Mutations in a nanobody against a Prevotella DUF6108 protein

The nanobody covered a β-sheet face of its target, a DUF6108 family protein from Prevotella, along with the C-terminal helix and tail. Its CDR3 loop lay across the sheet, while framework residues met the helix and a neighbouring loop. All structures and outcomes here were predicted by a model, and none was measured.

Target sequence: MANAQEGLAVNNIFQQYGHSKGCKMVVMKNTKLRGFHLIIYKSLTYPDKYAADINTHLKTDRRAAKKIREVIDNGSIASGYYMMPPHANGINRYVLFSHTSKGKGAVIYIEDELSPEDIMTICYTKRGW

Starting nanobody, the first lead: QVQLVESGGGSVQPGGSLRLSCVVSGYTSSDYVIGWFRQVPGKGLEWVSGIDRRSGSTYYADSVKGRFTISQDNAKNTVYLQMNSLKPEDTAMYYCAAMELINDDFAILFYWGKGTQVTVSS

Here is the predicted structure of the unmutated complex.
């Protein structure tokens, strides 16, 4: 099966850490919500010790991305939401992440027909959860 | 593998009540939440309510506060959404999702349910 993240460094994150101790990877493919189609959803939760390497891969992908949202904390990007160049077949591709020096980090990769606002609703919750 | 099954949707007149259920199986994480989302055809997704299954803490969108109550029965691995005083604008497909919260405001999906329809009309 063709790699949905072809040409993106985020693929290395999932390949290297997807089964590593302390990490949790989720993959959902061809999931239909009413009126929408999640073609692929991949997420990885990781401990802080992998954050520096994961950020290196994310940095590579950000160079070609349209930045939808970034949160800066003490000079570092604490979270980010990026629209990547589309897949060769025209499907939209998104990378999202959140991480701190003392907590869990997470990376999400999405190919879908959802709007950026719908992705925001799914991945960013109201304060106080 | 995580599975979620929603049920309890249906048709009701304004002012009526429905109770949605979300049965969770295969999920053993100690750090997870169940969220309810809804979608009107042709419109965006709206977060409705959430419960932290570990702590029991509950959360509501302003549009449903005082009318909807989320609760759980851990023995049955089930989350309920009691919807009272229903209005036509509550008409939507309702989905439950199993999620982990990172840093209070970033969610990782484990699974979306397939949805259950709620229709509120005269």
């Amino acid at each position: 099966m063709a790699n949905a993240q072809e040409g993106l460094a985020v693929n290395n994150i999932f390949q290297q850490y997807g089964h590593s101790k302390g990490c949790k990877m989720v993959v959902m493919k061809n999931t239909k919500l009413r009126g929408f189609h999640l073609i692929i959803y991949k997420s990885l939760t990781y401990p802080d010790k992998y954050a520096a390497d994961i950020n290196t891969h994310l940095k590579t992908d950000r160079r070609a991305a349209k930045k939808i949202r970034e949160v800066i904390d003490n000079g570092s990007i604490a979270s980010g939401y990026y629209m990547m160049p589309p897949h060769a077949n025209g499907i939209n591709r998104y990378v999202l992440f959140s991480h701190t020096s003392k907590g869990k980090g997470a990376v999400i990769y999405i190919e879908d027909e959802l709007s950026p606002e719908d992705i925001m609703t799914i991945c960013y919750t109201k304060r106080g959860w | 593998q995580v599975q979620l099954v929603e049920s309890g949707g249906g048709s009701v007149q304004p002012g009526g009540s429905l109770r949605l259920s979300c049965v969770v199986s295969g999920y053993t994480s100690s750090d997870y939440v169940i969220g309810w989302f809804r979608q009107v055809p042709g419109k965006g997704l709206e977060w409705v309510s959430g419960i932290d299954r570990r702590s029991g803490s509950t959360y509501y969108a302003d549009s449903v506060k005082g009318r909807f109550t989320i609760s759980q029965d851990n023995a049955k691995n089930t989350v309920y959404l009691q919807m009272n005083s229903l209005k036509p604008e509550d008409t939507a497909m309702y989905y439950c999702a199993a999620m982990e919260l990172i840093n209070d405001d970033f969610a990782i999906l484990f699974y979306w349910g397939k949805g259950t329809q709620v229709t509120v009309s005269s």

Residues are numbered sequentially along each chain, without an antibody numbering scheme.

1. Tyrosine in place of the binder's Phe110 was predicted to bind better than the starting design. This CDR3 ring still rested on the target's Val26, but now also packed against and hydrogen-bonded to target Lys24. The added hydroxyl probably suited a spot where a hydrophobic patch met a charged residue. The mutant became the current lead.

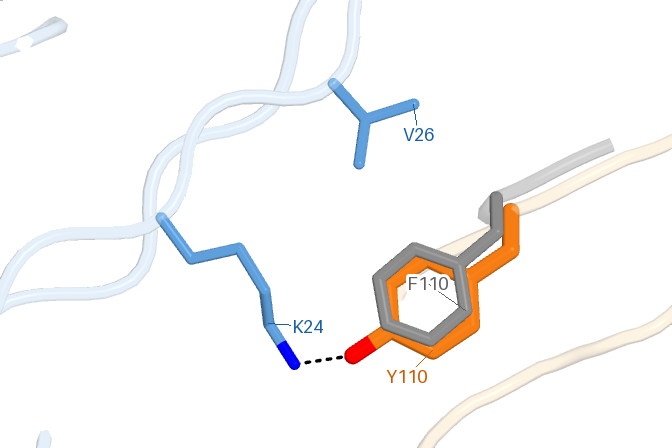
Tyrosine (orange) in place of Phe110 (gray), with target Lys24 and Val26 (blue). In every panel, a dashed line is a polar contact in that particular model; a bond that most other predictions lack is treated as absent in the text.

2. Asparagine in place of CDR3 Leu101 greatly weakened predicted binding, and was dropped. The leucine had lain against Thr125 in the target's tail, whereas the mutant could not be placed reliably on the target. A polar amide may have been a poor substitute for that nonpolar contact.

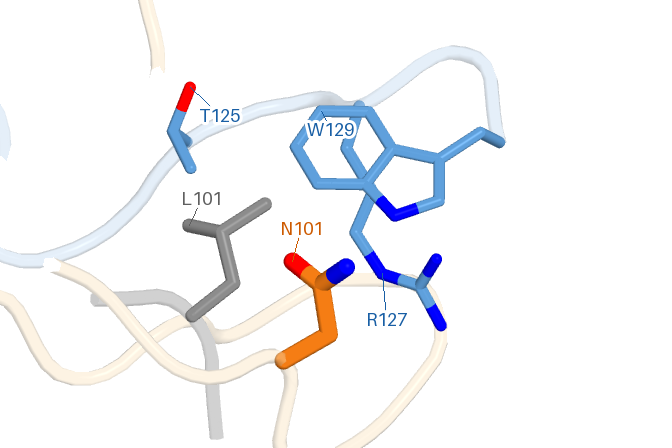
Asparagine in place of Leu101, near target Thr125, Arg127 and Trp129.

3. With leucine in place of CDR3 Tyr111, modelled binding stayed about level, so the current lead stood. The tyrosine had only grazed target Met28 and the leucine found no lasting partner, suggesting that the position contributed little.

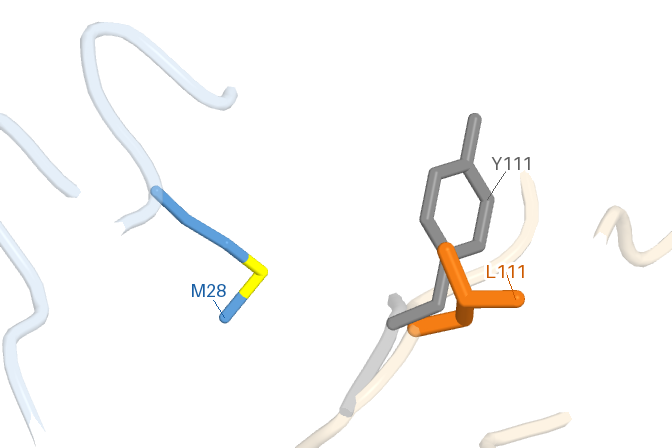
Leucine in place of Tyr111, near target Met28.

4. Methionines in place of both Tyr59 and Tyr110 would probably compromise binding severely, and neither was kept. In CDR2, Met59 still lay on target Trp129. Met110, however, lost the hydrogen bond to target Lys24 and only brushed that residue, Val26 and Met28. This looked the likelier cause, although the two mutations were not separated.

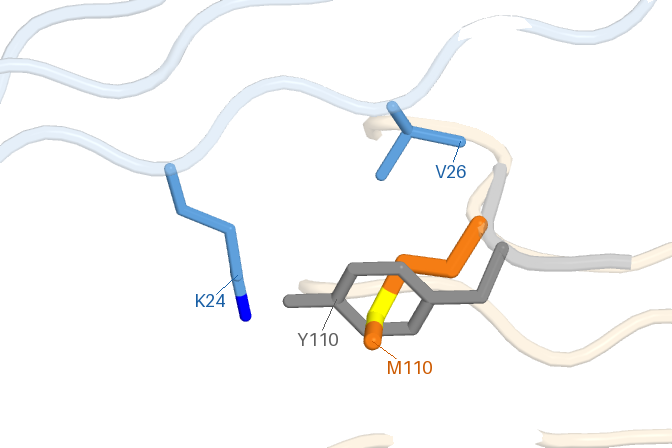
Methionine in place of Tyr110, with target Lys24 and Val26.

5. Glutamate in place of Ile102, with serine in place of Asn103, lowered predicted affinity sharply. In the current lead, these CDR3 residues packed on target Lys104 and hydrogen-bonded to target Ser98 and Thr100, respectively. The rejected mutant had no dependable binding position. Either burying a charge or shortening the hydrogen-bonding side chain could have been responsible.

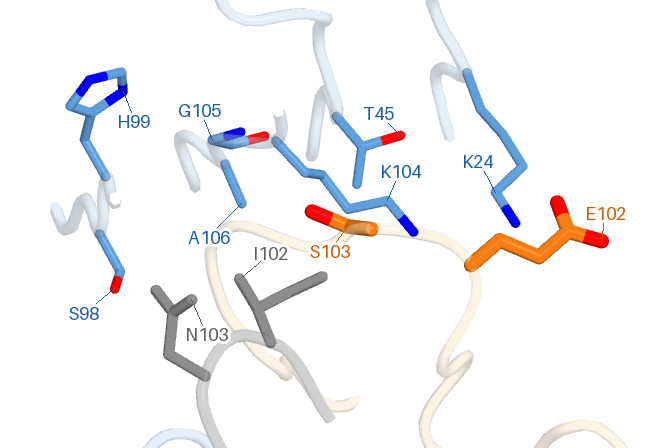
Glutamate and serine in place of Ile102 and Asn103, laid onto the earlier pose near target Ser98, Lys104 and Ala106.

6. For phenylalanine in place of Leu101 and lysine in place of Leu109, the computed verdict was strongly unfavorable. The CDR3 leucines had covered target Thr125, and target Met28 and Tyr41, respectively, but the mutant's placement was uncertain. The ring may have crowded the tail, or the lysine may have put a charge on a hydrophobic patch. Both leucines stayed.

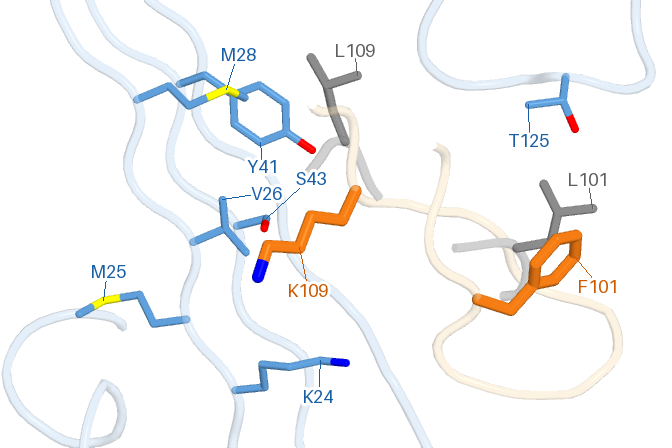
Phenylalanine and lysine in place of Leu101 and Leu109, laid onto the earlier pose near target Met28, Tyr41 and Thr125.

7. Leucine in place of Asn103 and methionine in place of Phe106 were expected to bind worse than the current lead, and were set aside. Leu103 still touched target Ser98 and Thr100 but could not hydrogen-bond through its side chain. Further along CDR3, Met106 kept the phenylalanine's contacts with target Leu96, Ser98, Ile108 and Tyr124, losing Phe97 and Ala106. Either loss could have mattered.

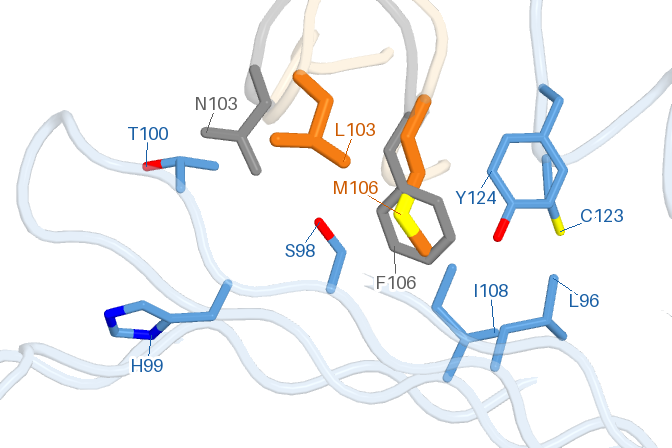
Leucine and methionine in place of Asn103 and Phe106, with target Leu96, Ser98, Thr100 and Tyr124.

8. Glutamate in place of Asp104, with leucine in place of Asp105, greatly weakened modelled binding. Glu104, like its predecessor in CDR3, only skimmed the target's tail. Asp105 had paired its backbone with target Thr125 and packed on Lys126, but Leu105 met Tyr124 instead and the binder shifted. The aspartates, which may have held the loop in register, were retained.

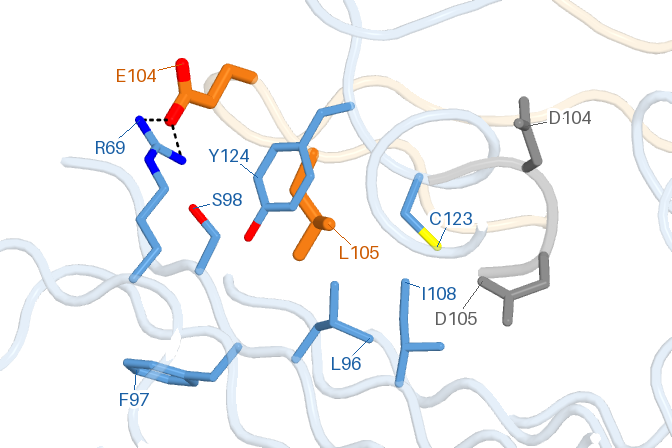
Glutamate and leucine in place of Asp104 and Asp105, near target Arg69, Ser98 and Tyr124, with the old binder laid onto the new pose.

9. With tryptophan in place of Tyr59, predicted binding was essentially flat and the current lead stood. The larger ring reached target Gly128 as well as Trp129, while binder Leu101 lost target Thr125. Extra bulk here apparently brought no net benefit.

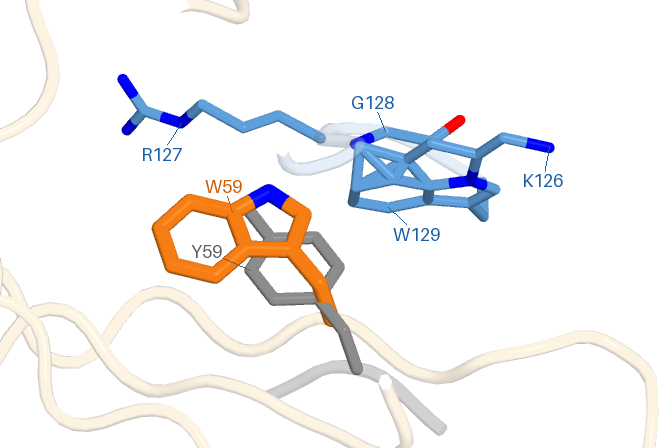
Tryptophan in place of Tyr59, with target Gly128 and Trp129.

10. Asparagine in place of Asp52 and leucine in place of Phe106 would probably improve binding, and the pair became the current lead. Position 52, in CDR2, had no persistent target contact either way. Leu106 kept the ring's partners except target Ala106, so a branched aliphatic side chain seemed sufficient for this largely hydrophobic site. Neither mutation could be credited alone.

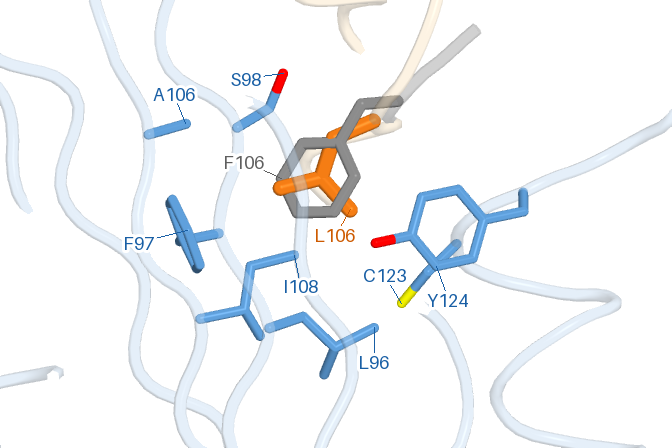
Leucine in place of Phe106, with target Leu96, Phe97, Ile108 and Tyr124.

11. Alanine in place of Val33, with valine in place of Tyr59, raised computed affinity, and both were carried forward. These smaller CDR1 and CDR2 residues still packed on target Trp129, though position 59 lost Gly128. Binder Leu101 regained target Thr125, and the backbone of binder Asp104 hydrogen-bonded to it. Together, the mutations may have given the tail room to settle against CDR3.

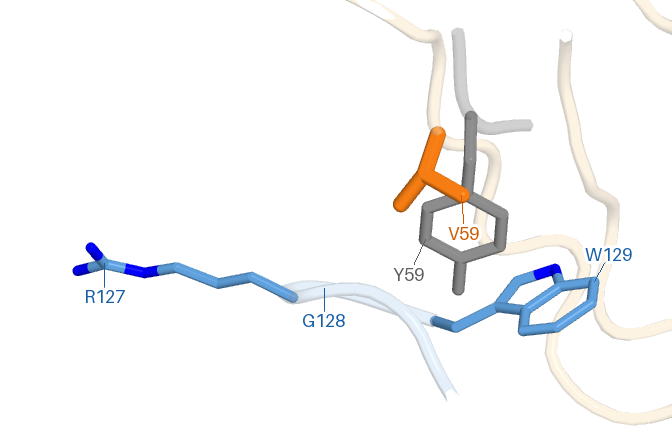
Valine in place of Tyr59, with target Arg127, Gly128 and Trp129.

12. For valine in place of Ile34 and tyrosine in place of Val59, the predicted verdict was unfavorable, and both were dropped. Position 34, in CDR1, only grazed target Trp129 either way. The tyrosine spread over target Arg127 to Trp129, but binder Leu101 and Asp104 lost their hold on target Thr125. The ring may have displaced the tail, or the valine loosened the binder's own packing.

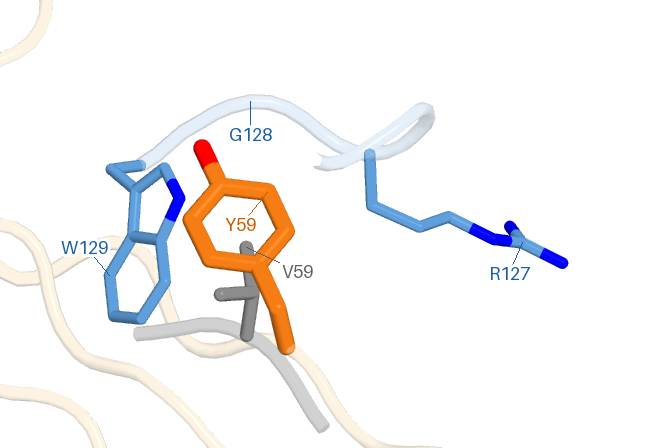
Tyrosine in place of Val59, with target Arg127, Gly128 and Trp129.

13. Leucine in place of Ile102 and glycine in place of Ala107 were expected to bind far worse than the current lead, which stood. Leu102 exchanged target Thr45 for Thr100 while keeping Ala106, and Gly107 preserved the backbone pairing with target Cys123. Yet binder Gln39, Asn103 and Asp105 lost hydrogen bonds to the target, perhaps because CDR3 was reshaped or more flexible.

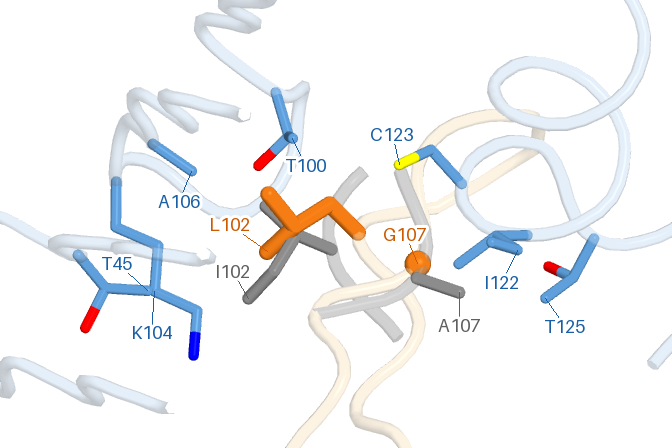
Leucine and glycine in place of Ile102 and Ala107, with target Thr45, Thr100, Ala106 and Cys123.

14. Alanine in place of Ile34 greatly weakened predicted binding, and was discarded. Losing a glancing contact with target Trp129 hardly explained this. The position usually points into a nanobody's core, so a cavity may have disturbed its neighbours: binder Gln39, Trp47 and Val59 all lost target contacts.

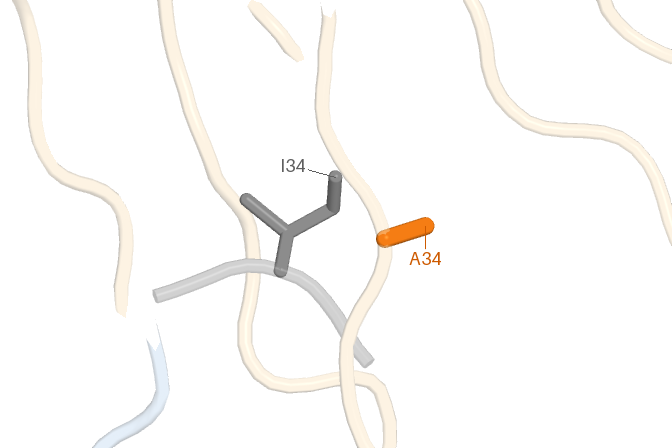
Alanine in place of Ile34, with no target residue close enough to draw.

15. With threonine in place of Val59 and leucine in place of Asp104, modelled binding fell steeply, so the current lead stood. Thr59 still touched target Trp129, but Leu104 lacked the aspartate's backbone hydrogen bond to target Thr125. The aspartate may have set the loop's shape, though the more polar threonine could also have contributed.

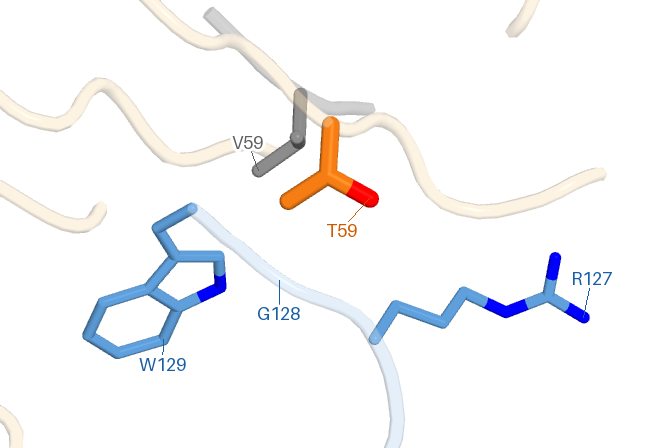
Threonine in place of Val59, with target Arg127, Gly128 and Trp129.

16. Tryptophan in place of Glu100 and phenylalanine in place of Ile108 would probably compromise binding badly, and were not kept. In CDR3, Glu100 had formed a salt bridge with target Lys104, and Ile108 had rested on target Ser43, Ala106 and Ile108. The binder shifted, both rings landed around target Met28 and Tyr41, and framework hydrogen bonds to target Arg34 and Asp118 were lost. The new hydrophobic contacts apparently could not compensate.

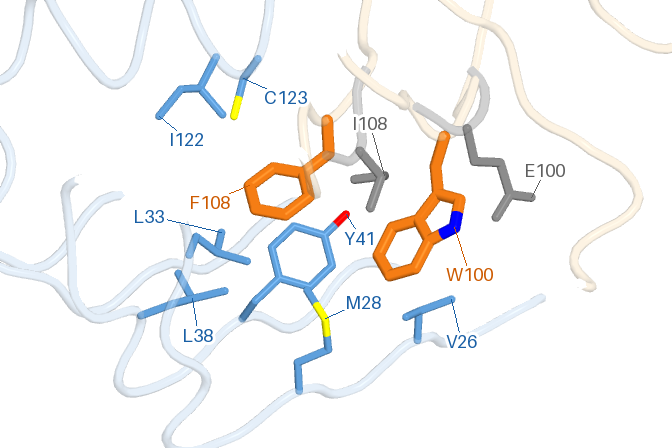
Tryptophan and phenylalanine in place of Glu100 and Ile108, near target Val26, Met28 and Tyr41, with the old binder laid onto the new pose.

Mutant 11 was the best overall, carrying Ala33, Asn52, Val59, Leu106 and Tyr110. It had a confidently modelled interface and was predicted to bind far better than the starting design.

Final sequence: QVQLVESGGGSVQPGGSLRLSCVVSGYTSSDYAIGWFRQVPGKGLEWVSGINRRSGSTVYADSVKGRFTISQDNAKNTVYLQMNSLKPEDTAMYYCAAMELINDDLAILYYWGKGTQVTVSS

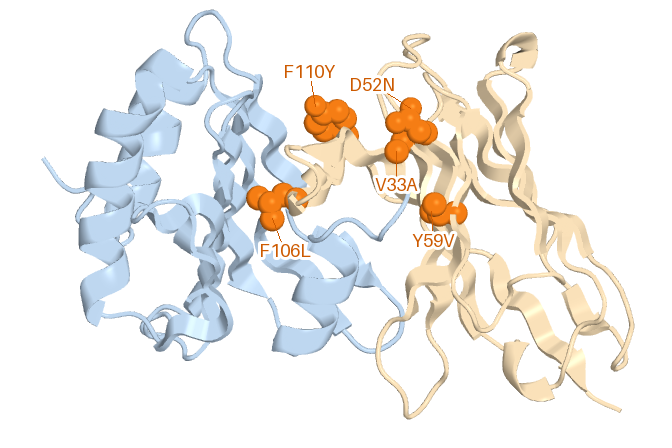
The final complex, with the target pale blue, the binder pale orange and the mutated side chains as orange spheres.

On this target, the predictions favored a CDR3 with aliphatic side chains at positions 101, 102, 106, 108 and 109, covering the sheet and target Thr125, and tyrosine at 110 beside target Lys24 and Val26. They favored designs that kept the polar anchors: binder Glu100 with target Lys104, Asn103 with Ser98, and Asp105 with Arg69 and Ser79. Backbone hydrogen bonds from binder Asp104, Asp105 and Ala107 secured target Thr125 and Cys123, while binder Gln39, Leu45 and Tyr95 held target Arg34 and Asp118. Small nonpolar residues at binder positions 33 and 59 suited target Trp129 as a pair. The predictions argued against shrinking binder Ile34 or making Leu101 polar. Less certainly, since these came from double mutants, they discouraged charges at 102 or 109, glycine at 107, and hydrophobic replacements for the polar anchors.